# Side-chain swaps in a minibinder against a bacterial hemerythrin-like domain-containing protein

Target, a bacterial hemerythrin-like domain-containing protein: MDIIKWRETYETGVQTMDTQHKRLIHLINQMYTILRDKQSLEAVGNVLAEMTEYAERHFHDEEELLRSYEYPDISEQQASHLGYWQKIEALSDKRKADELAAAQDIYAFLRRWWIEHITNEDKRYGPFLKDKGLT

Starting minibinder: MTEEDRLDNEYRLPTMPIAARIFRKLLKLFTSLSDEEIERKLSAFEAKMMARFEAYKRRRAAAQ

Predicted structure:
Amino acid sequence: MDIIKWRETYETGVQTMDTQHKRLIHLINQMYTILRDKQSLEAVGNVLAEMTEYAERHFHDEEELLRSYEYPDISEQQASHLGYWQKIEALSDKRKADELAAAQDIYAFLRRWWIEHITNEDKRYGPFLKDKGLT
Amino acid sequence: MTEEDRLDNEYRLPTMPIAARIFRKLLKLFTSLSDEEIERKLSAFEAKMMARFEAYKRRRAAAQ
Repeated sequence: MDIIKWRETYETGVQTMDTQHKRLIHLINQMYTILRDKQSLEAVGNVLAEMTEYAERHFHDEEELLRSYEYPDISEQQASHLGYWQKIEALSDKRKADELAAAQDIYAFLRRWWIEHITNEDKRYGPFLKDKGLT
Repeated sequence: MTEEDRLDNEYRLPTMPIAARIFRKLLKLFTSLSDEEIERKLSAFEAKMMARFEAYKRRRAAAQ
């Protein structure tokens, strides 16, 4: 795998969400670099803690936005966000002796989940919000 | 139900307990931070989210 380059196909057209998505991609790329360069597991832990904090913030802001404009599929977004947390928790339940394997599994999940979520689900709300006058 | 009750229901942080549990687990799994250091970091995270929740409530109330 390689770092994720931001692509126009990732853009929802909502500036605040696109900025937050870019930050999440940046954090995933930091984790890639830590693993590629065999940096410390403590560096992994710090990036994953930051990722957890930012994802909760992002999901809250995104759901707030969609709710305020009465986005019809907000329940699907909320279910997807809950599924993210459920999977991360399952991956984080590894024993201490399995830290490297856990880090690699979490990275693979984060890379796949965020790209697919942005391109498949979050892109759907862009046209809806644009029609409501949001940019 | 009042508009304030509806806003409180909408703006709850229902995933914060899950995110907090994960935050704690990841730091315990990967770092040598003490429990006290982890709880300080978690308290800061929770405070930031509560501040965002309160700000959201104010924006919705102002839009009424």

All structures and outcomes here come from computed predictions, not from measurements.

## Trial 1: S to G at position 32

The swap is S to G at position 32, a binder loop residue that only grazes target E42. In the model, it leaves the binder about as sticky toward the target as before. Glycine makes no lasting contact, and the serine was probably contributing little. The starting design remains the running best.

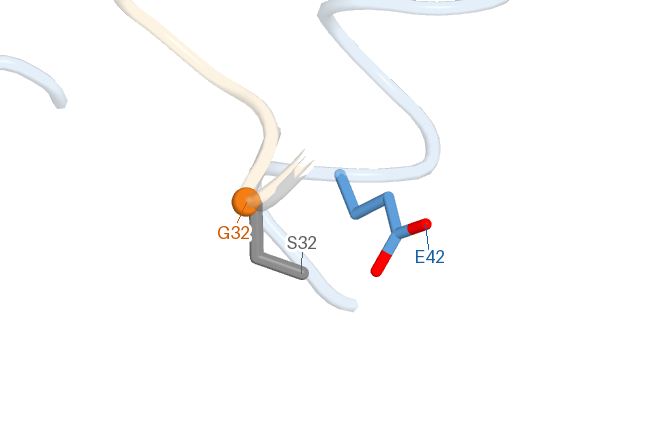
S to G at position 32 near target E42, with the old side chain gray, the new one orange and target residues blue. Here and below, any dashes link polar atoms that lie close in one sampled model; the discussion ignores those that don't recur across predictions.

## Trial 2: L to F at position 26

L to F at position 26 replaces a first-helix leucine that rests against target L48 and S92. Calculations indicate that the swap favors complex formation. The phenylalanine keeps L48 and reaches target I88 and I106, so the larger ring probably fills this hydrophobic patch more fully. Farther away, binder D8 gains a salt bridge to target R67. This design becomes the running best.

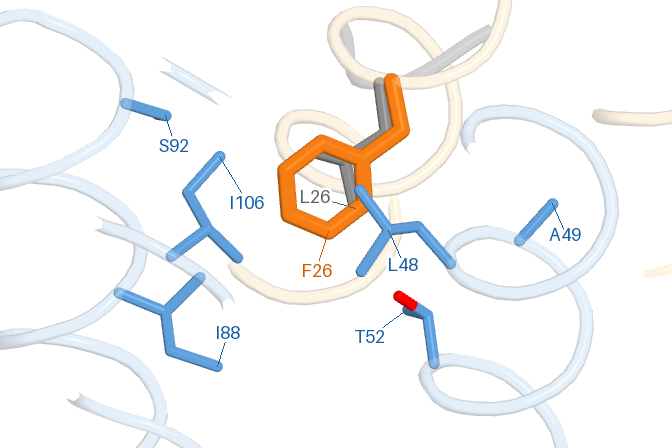
L to F at position 26 among target L48, I88, S92 and I106.

## Trial 3: E to A at position 10, T to R at 15, L to M at 29

In the binder's first helix, E10 brushes target L82, T15 lies against target L82 and W85, and L29 leans on target E99. With all three swapped, predicted binding stays about where it was. R15 forms salt bridges with target E56 and E63, while A10 and M29 make only glancing contacts. Binder R52 loses its own bridge to E56, which may offset the gain. The swaps are dropped.

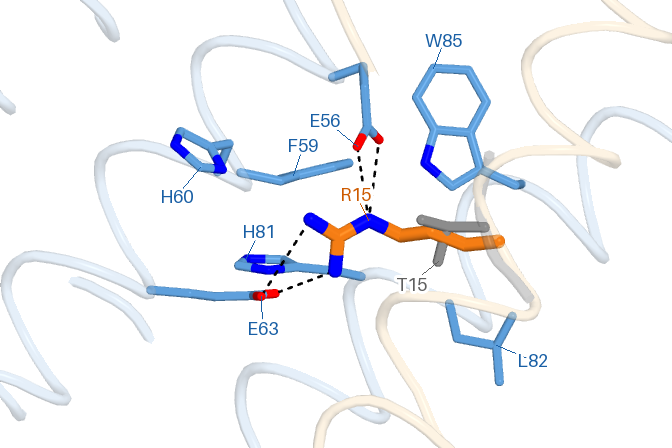
T to R at position 15 near target E56, E63, H81, L82 and W85.

## Trial 4: R to Q at position 12, F to M at 30, M to F at 49

Binder R12 touches target H60 and pairs with E63, and binder M49 meets target E56. Binder F30 sits among target L41, V44, G45, L48, E99, A103 and I106. Compared with the running best, the three swaps are predicted to reduce affinity.

Q12 has no stable partner, and F49 still meets E56. M30 keeps the backbone hydrogen bond to target E42 but no longer reaches E99, A103 or I106. A less well filled pocket is a plausible cause, though no swap is isolated. None is kept.

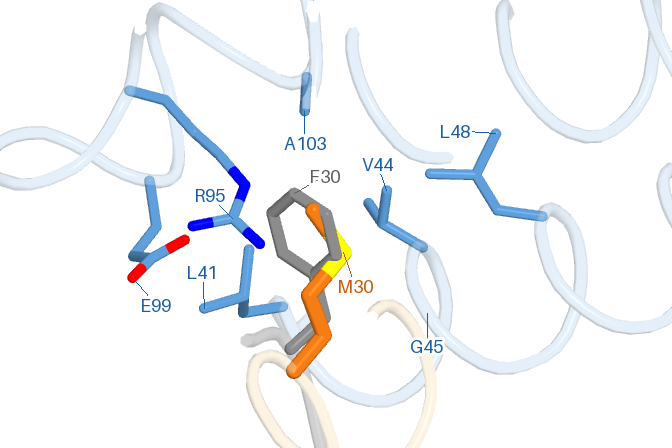
F to M at position 30 among target L41, V44, G45, L48, E99 and A103.

## Trial 5: T to R at position 15

T to R at position 15 now comes alone, replacing the threonine beside target L82 and W85. It renders the modelled binder no more or less sticky. The arginine keeps both neighbors and bridges to target E63, but binder R12 slips off target H60. With R12 already serving E63 in the running best, another positive charge may be redundant. T15 stays.

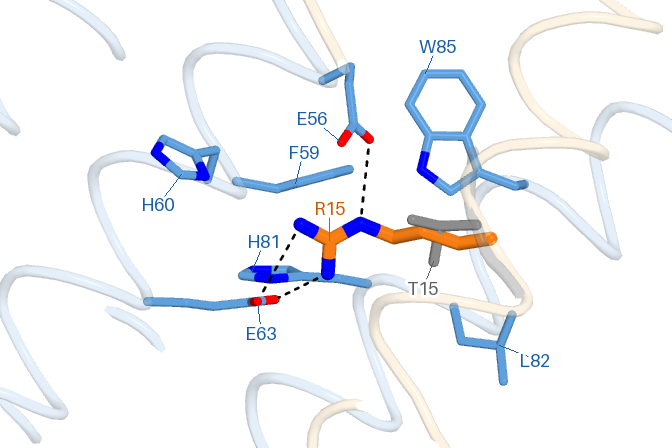
T to R at position 15 near target H60, E63, L82 and W85.

## Trial 6: E to W at position 4, R to N at 12, I to F at 18

Binder E4 lies along target R67, binder R12 engages target H60 and E63, and binder I18 rests on target W85 and E89. Calculations indicate that these swaps disfavor complex formation. F18 adds target L82 and Q86, but W4 finds no partner and N12 only skims R67. Binder D8 also loses its bridge to R67. The lost charge pairs may outweigh the extra packing, and the set is discarded.

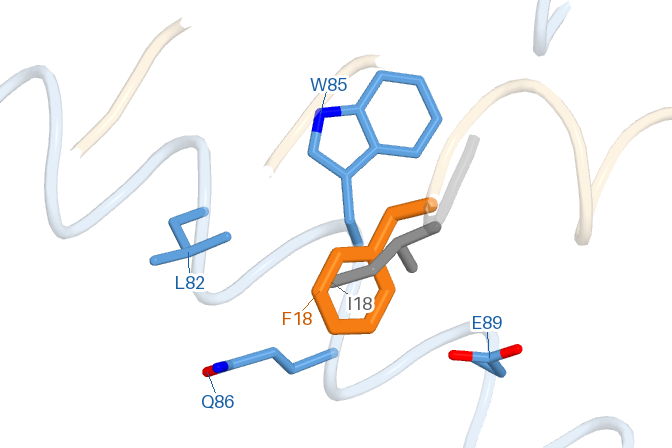
I to F at position 18 near target L82, W85, Q86 and E89.

## Trial 7: R to Y at position 52

R to Y at position 52 alters the binder's second helix, where the arginine bridges to target E56 and lies against target R57 and H60. Predicted binding gets much worse. The tyrosine touches R57 and hydrogen-bonds to target D61, but cannot supply the salt bridge. Binder Y11 also leaves target Q78 and A79, suggesting a wider shift. This acid-rich surface seems to want a long, positive side chain, and R52 is retained.

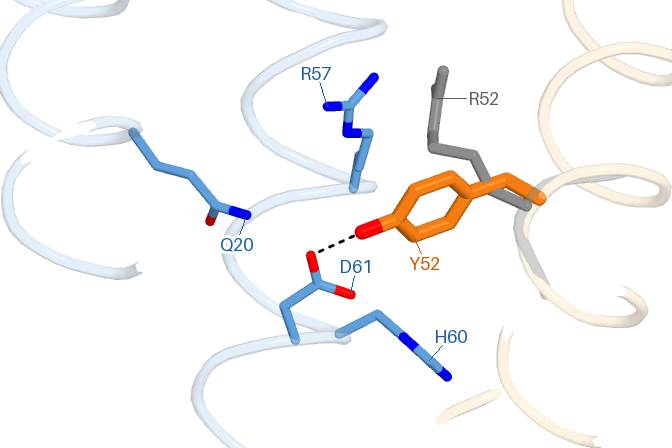
R to Y at position 52 near target R57, H60 and D61, with the old binder laid onto the new pose.

## Trial 8: E to D at position 4, Y to R at 11, T to A at 15

Binder E4 contacts target R67, binder Y11 covers target Q78 and A79, and binder T15 meets target L82 and W85. Against the running best, the swaps are predicted to lower affinity. The shorter D4 and A15 hardly reach their partners, and R11 keeps only Q78. Thinner packing along this stretch of the first helix may be responsible, and the swaps are not carried forward.

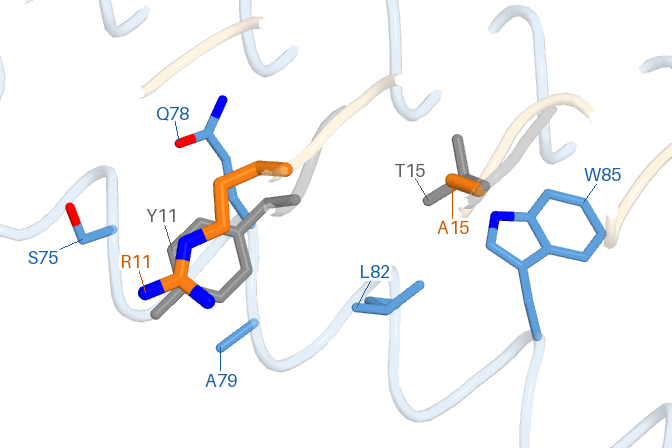
Y to R at position 11 and T to A at 15 near target Q78, A79, L82 and W85.

## Trial 9: F to L at position 26, F to W at 45, R to N at 52

Binder F26 contacts target L48, I88 and I106, while binder F45 lies over target T52, E53 and E56. Binder R52 holds its bridge to target E56. Together, the swaps make the modelled binder far less sticky.

W45 keeps the same neighbors, but L26 retains only L48, and N52 merely brushes target R57. Trials 2 and 7 suggest that losing F26 and losing R52 both contribute, although their shares are unknown. The running best stands.

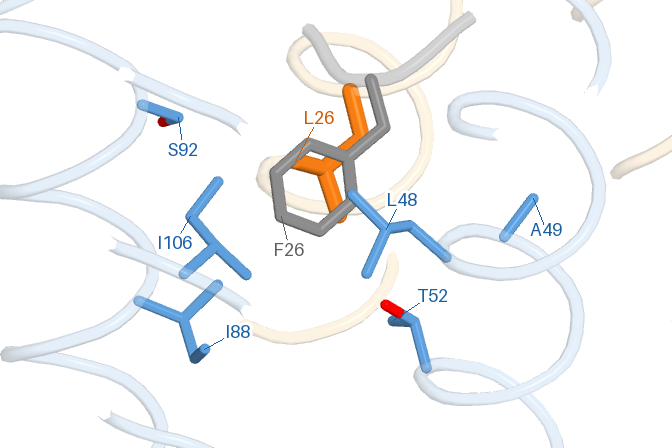
F to L at position 26 among target L48, I88 and I106.

## Trial 10: P to G at position 14, P to A at 17, L to M at 29

In the binder's first helix, P14 grazes target L82, P17 has no regular partner, and L29 rests on target E99. Calculations indicate that the swaps favor complex formation.

The new residues' contacts do not explain this, since G14 and A17 have no lasting ones and M29 only skims target S92, E99 and A102. Proline interrupts helical hydrogen bonding, so removing both may let the helix settle differently, though no swap is isolated. Consistent with that, binder D5 gains a salt bridge to target R67, and binder D8 a hydrogen bond to target Q78. All three swaps enter the running best.

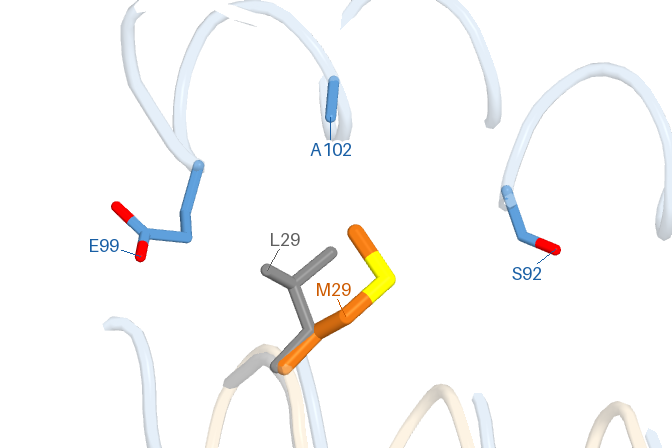
L to M at position 29 near target S92, E99 and A102.

## Trial 11: R to S at position 21

R to S at position 21 replaces a binder arginine that bridges to target E89. Predicted binding is essentially unchanged. The serine scarcely reaches E89, but binder K25, one helical turn along, takes over the bridge and probably compensates. The running best keeps R21.

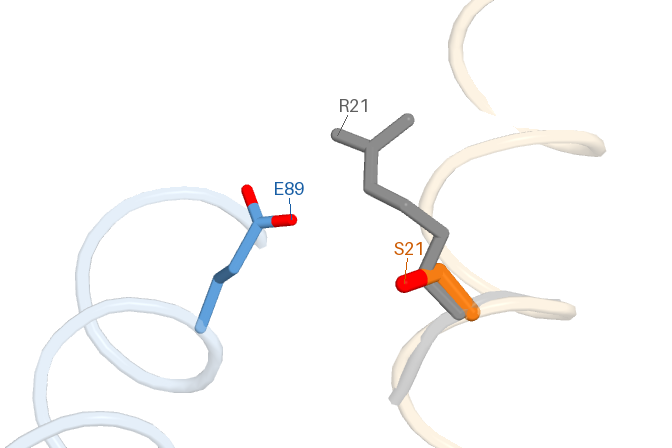
R to S at position 21 beside target E89.

## Trial 12: T to V at position 15, I to V at 22, M to Q at 49

Binder T15 rests on target W85, binder I22 fits among target T52, W85, I88 and E89, and binder M49 meets target E56. Compared with the running best, the swaps are predicted to preserve affinity. V15 adds L82, the shorter V22 gives up W85, and Q49 hydrogen-bonds to E56. Small gains and losses may cancel, and none of the swaps is adopted.

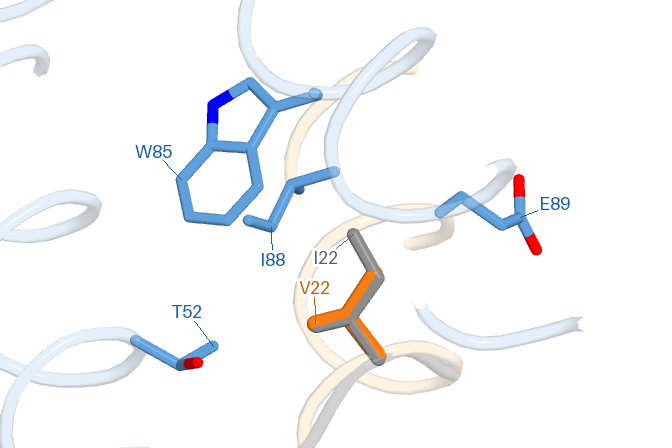
I to V at position 22 among target T52, W85, I88 and E89.

## Trial 13: R to Q at position 12, F to V at 26, M to N at 49

Binder R12 now hydrogen-bonds to target H60. Binder F26 occupies the target patch of L48, I88 and I106, and binder M49 touches target E56. The swaps leave the modelled binder about equally sticky.

Q12 hydrogen-bonds to target E63, N49 stays on E56, and V26 touches only target L48 and A49. Given trial 2, the contacts do not explain why losing the ring costs so little. The other swaps or the altered helix may compensate. The running best is unchanged.

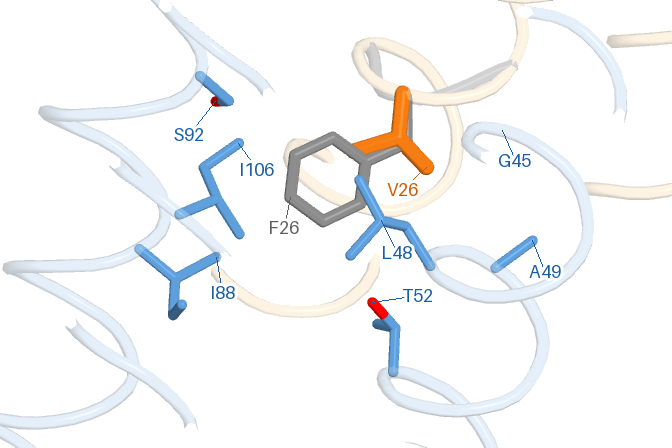
F to V at position 26 near target L48, A49, I88 and I106.

## Trial 14: F to M at position 23

F to M at position 23 replaces a binder ring resting on target A49. Calculations indicate that the swap is neutral toward complex formation. Methionine reaches target A49, T52 and E53, while binder I22 loses T52 and binder L27 loses A49. The packing seems to be redistributed without net gain, and F23 stays.

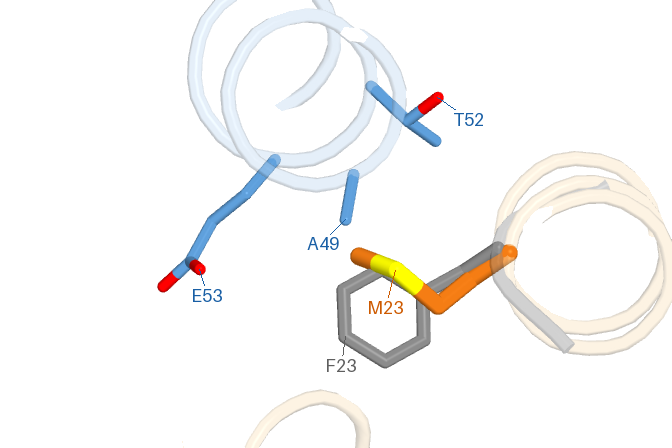
F to M at position 23 near target A49, T52 and E53.

## Trial 15: E to A at position 10, I to L at 18, S to G at 32

Binder E10 has no consistent partner, binder I18 lies on target W85, and binder S32 shares a backbone hydrogen bond with target E42. With these swaps, predicted binding holds level. L18 keeps W85, while A10 and G32 make no lasting contact. Either hydrophobic side chain appears to suit the tryptophan, and the loop bond seems dispensable. The swaps are set aside.

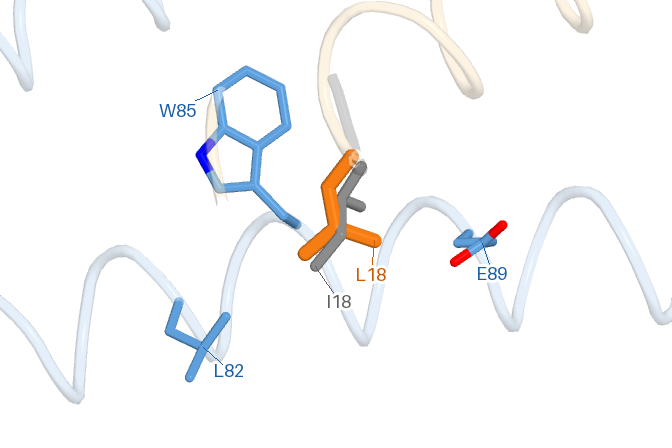
I to L at position 18 near target L82, W85 and E89.

## Trial 16: E to F at position 4, R to K at 12, R to Q at 60

Binder E4 brushes target R67, binder R12 hydrogen-bonds to target H60, and binder R60 sits close to the like charge of R67. Relative to the running best, the swaps are predicted to maintain affinity. F4 lies against R67, K12 bridges to target E63, and Q60 turns a likely repulsion into a hydrogen bond with R67. These contacts look favorable, but may be too exposed to water to add much. None is kept.

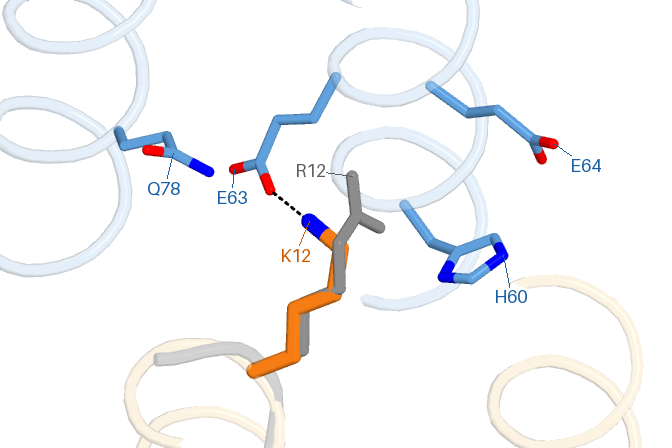
R to K at position 12 near target H60, E63 and E64.

## Trial 17: R to G at position 12, R to N at 21, K to R at 25

Binder R12 hydrogen-bonds to target H60, binder R21 pairs with target E89, and binder K25 touches target S92 and pairs with D93. The swaps render the modelled binder less sticky.

R25 keeps the lysine's contacts, N21 holds E89 by a hydrogen bond, and G12 hardly reaches H60. Binder D5 and D8 lose their bridges to target R67, which pairs with binder E10 instead. A further glycine near G14 may loosen the helix, although its effect is not isolated. The set is discarded.

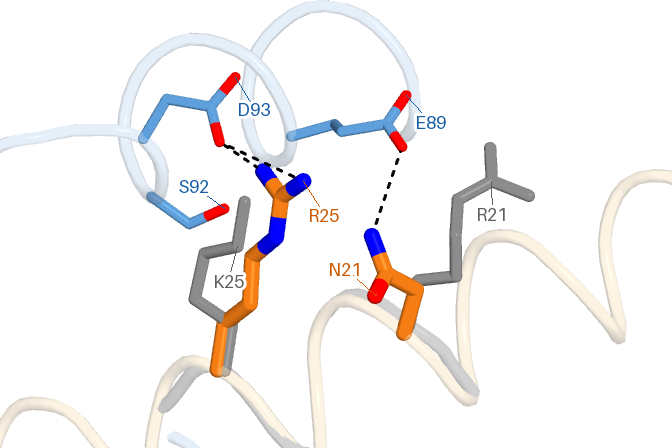
K to R at position 25 and R to N at 21 near target E89, S92 and D93.

## Trial 18: F to L at position 53

F to L at position 53 changes a second-helix binder residue that only grazes target H60. Calculations indicate no real effect on complex formation. Leucine makes the same faint contact, so the position is probably peripheral to the interface. F53 is retained.

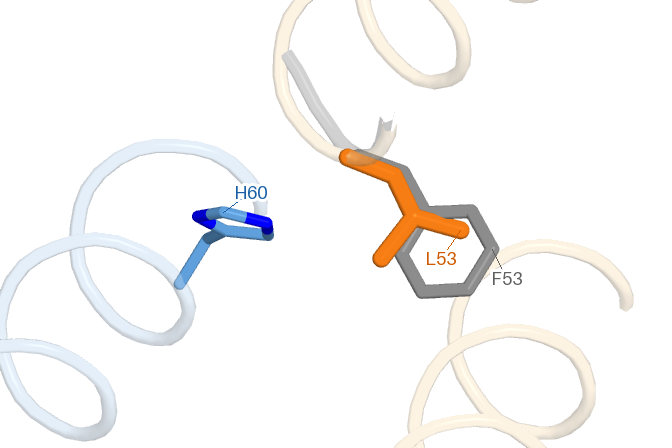
F to L at position 53 beside target H60.

## Trial 19: R to Y at position 12

R to Y at position 12 replaces the binder arginine that hydrogen-bonds to target H60. Predicted binding stays about the same. The tyrosine lies against target H60 and E63 and hydrogen-bonds to E63, while binder D8 loses its bond to target Q78. A positive charge appears unnecessary here in this design, and the running best stands.

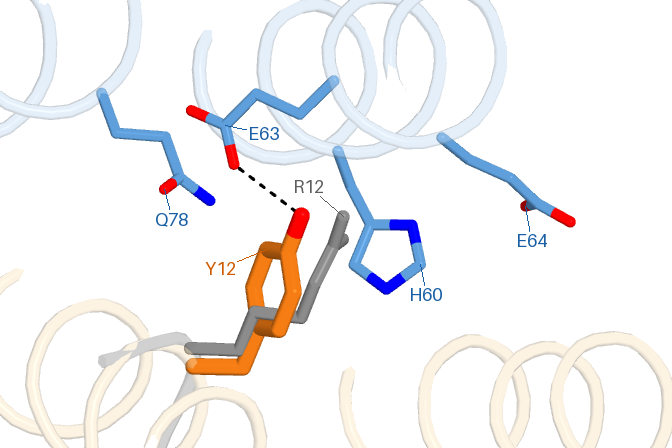
R to Y at position 12 near target H60 and E63.

## The overall best design and what the target favors

The best design comes from trial 10 and is predicted to bind far better than the start, with a confidently modelled interface. It carries L to F at position 26, P to G at 14, P to A at 17 and L to M at 29.

Final sequence: MTEEDRLDNEYRLGTMAIAARIFRKFLKMFTSLSDEEIERKLSAFEAKMMARFEAYKRRRAAAQ

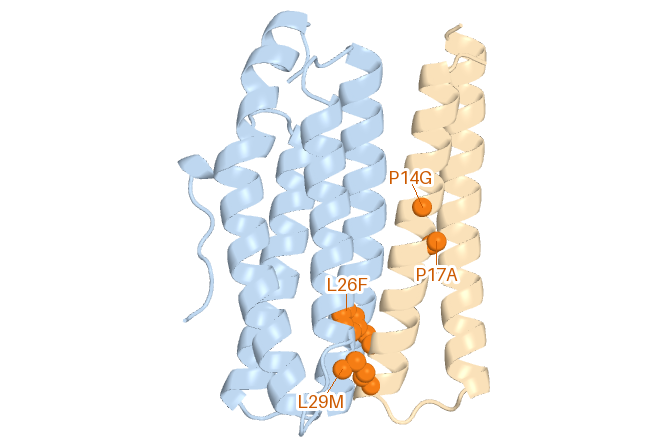
The whole final complex, with the target pale blue, the binder pale orange and side chains that differ from the start as orange spheres.

The predictions favor a hydrophobic face on the binder's first helix. Binder F30 fills the pocket around target L41, V44, L48 and A103, and binder F26 reaches target L48, I88 and I106. Phenylalanine beats leucine at position 26, although valine is tolerated in one combination. Binder T15, I18, A19 and I22 cover target W85, and conservative swaps at 15, 18 and 22 are accepted.

Among charged residues, the clearest preference is for arginine at binder position 52, paired with target E56. Binder D5 and D8 complement target R67, while binder R21, K25, K48 and R59 meet target E89, D93, E53 and E64, respectively. Additional polar contacts bring no clear predicted gain, and binder positions 21, 23, 32 and 53 each tolerate a single swap.

The predictions argue most strongly against replacing binder R52. On evidence from combined swaps, they also disfavor prolines at 14 and 17, giving up the rings at 11 and 30, and shrinking position 12 to glycine or asparagine.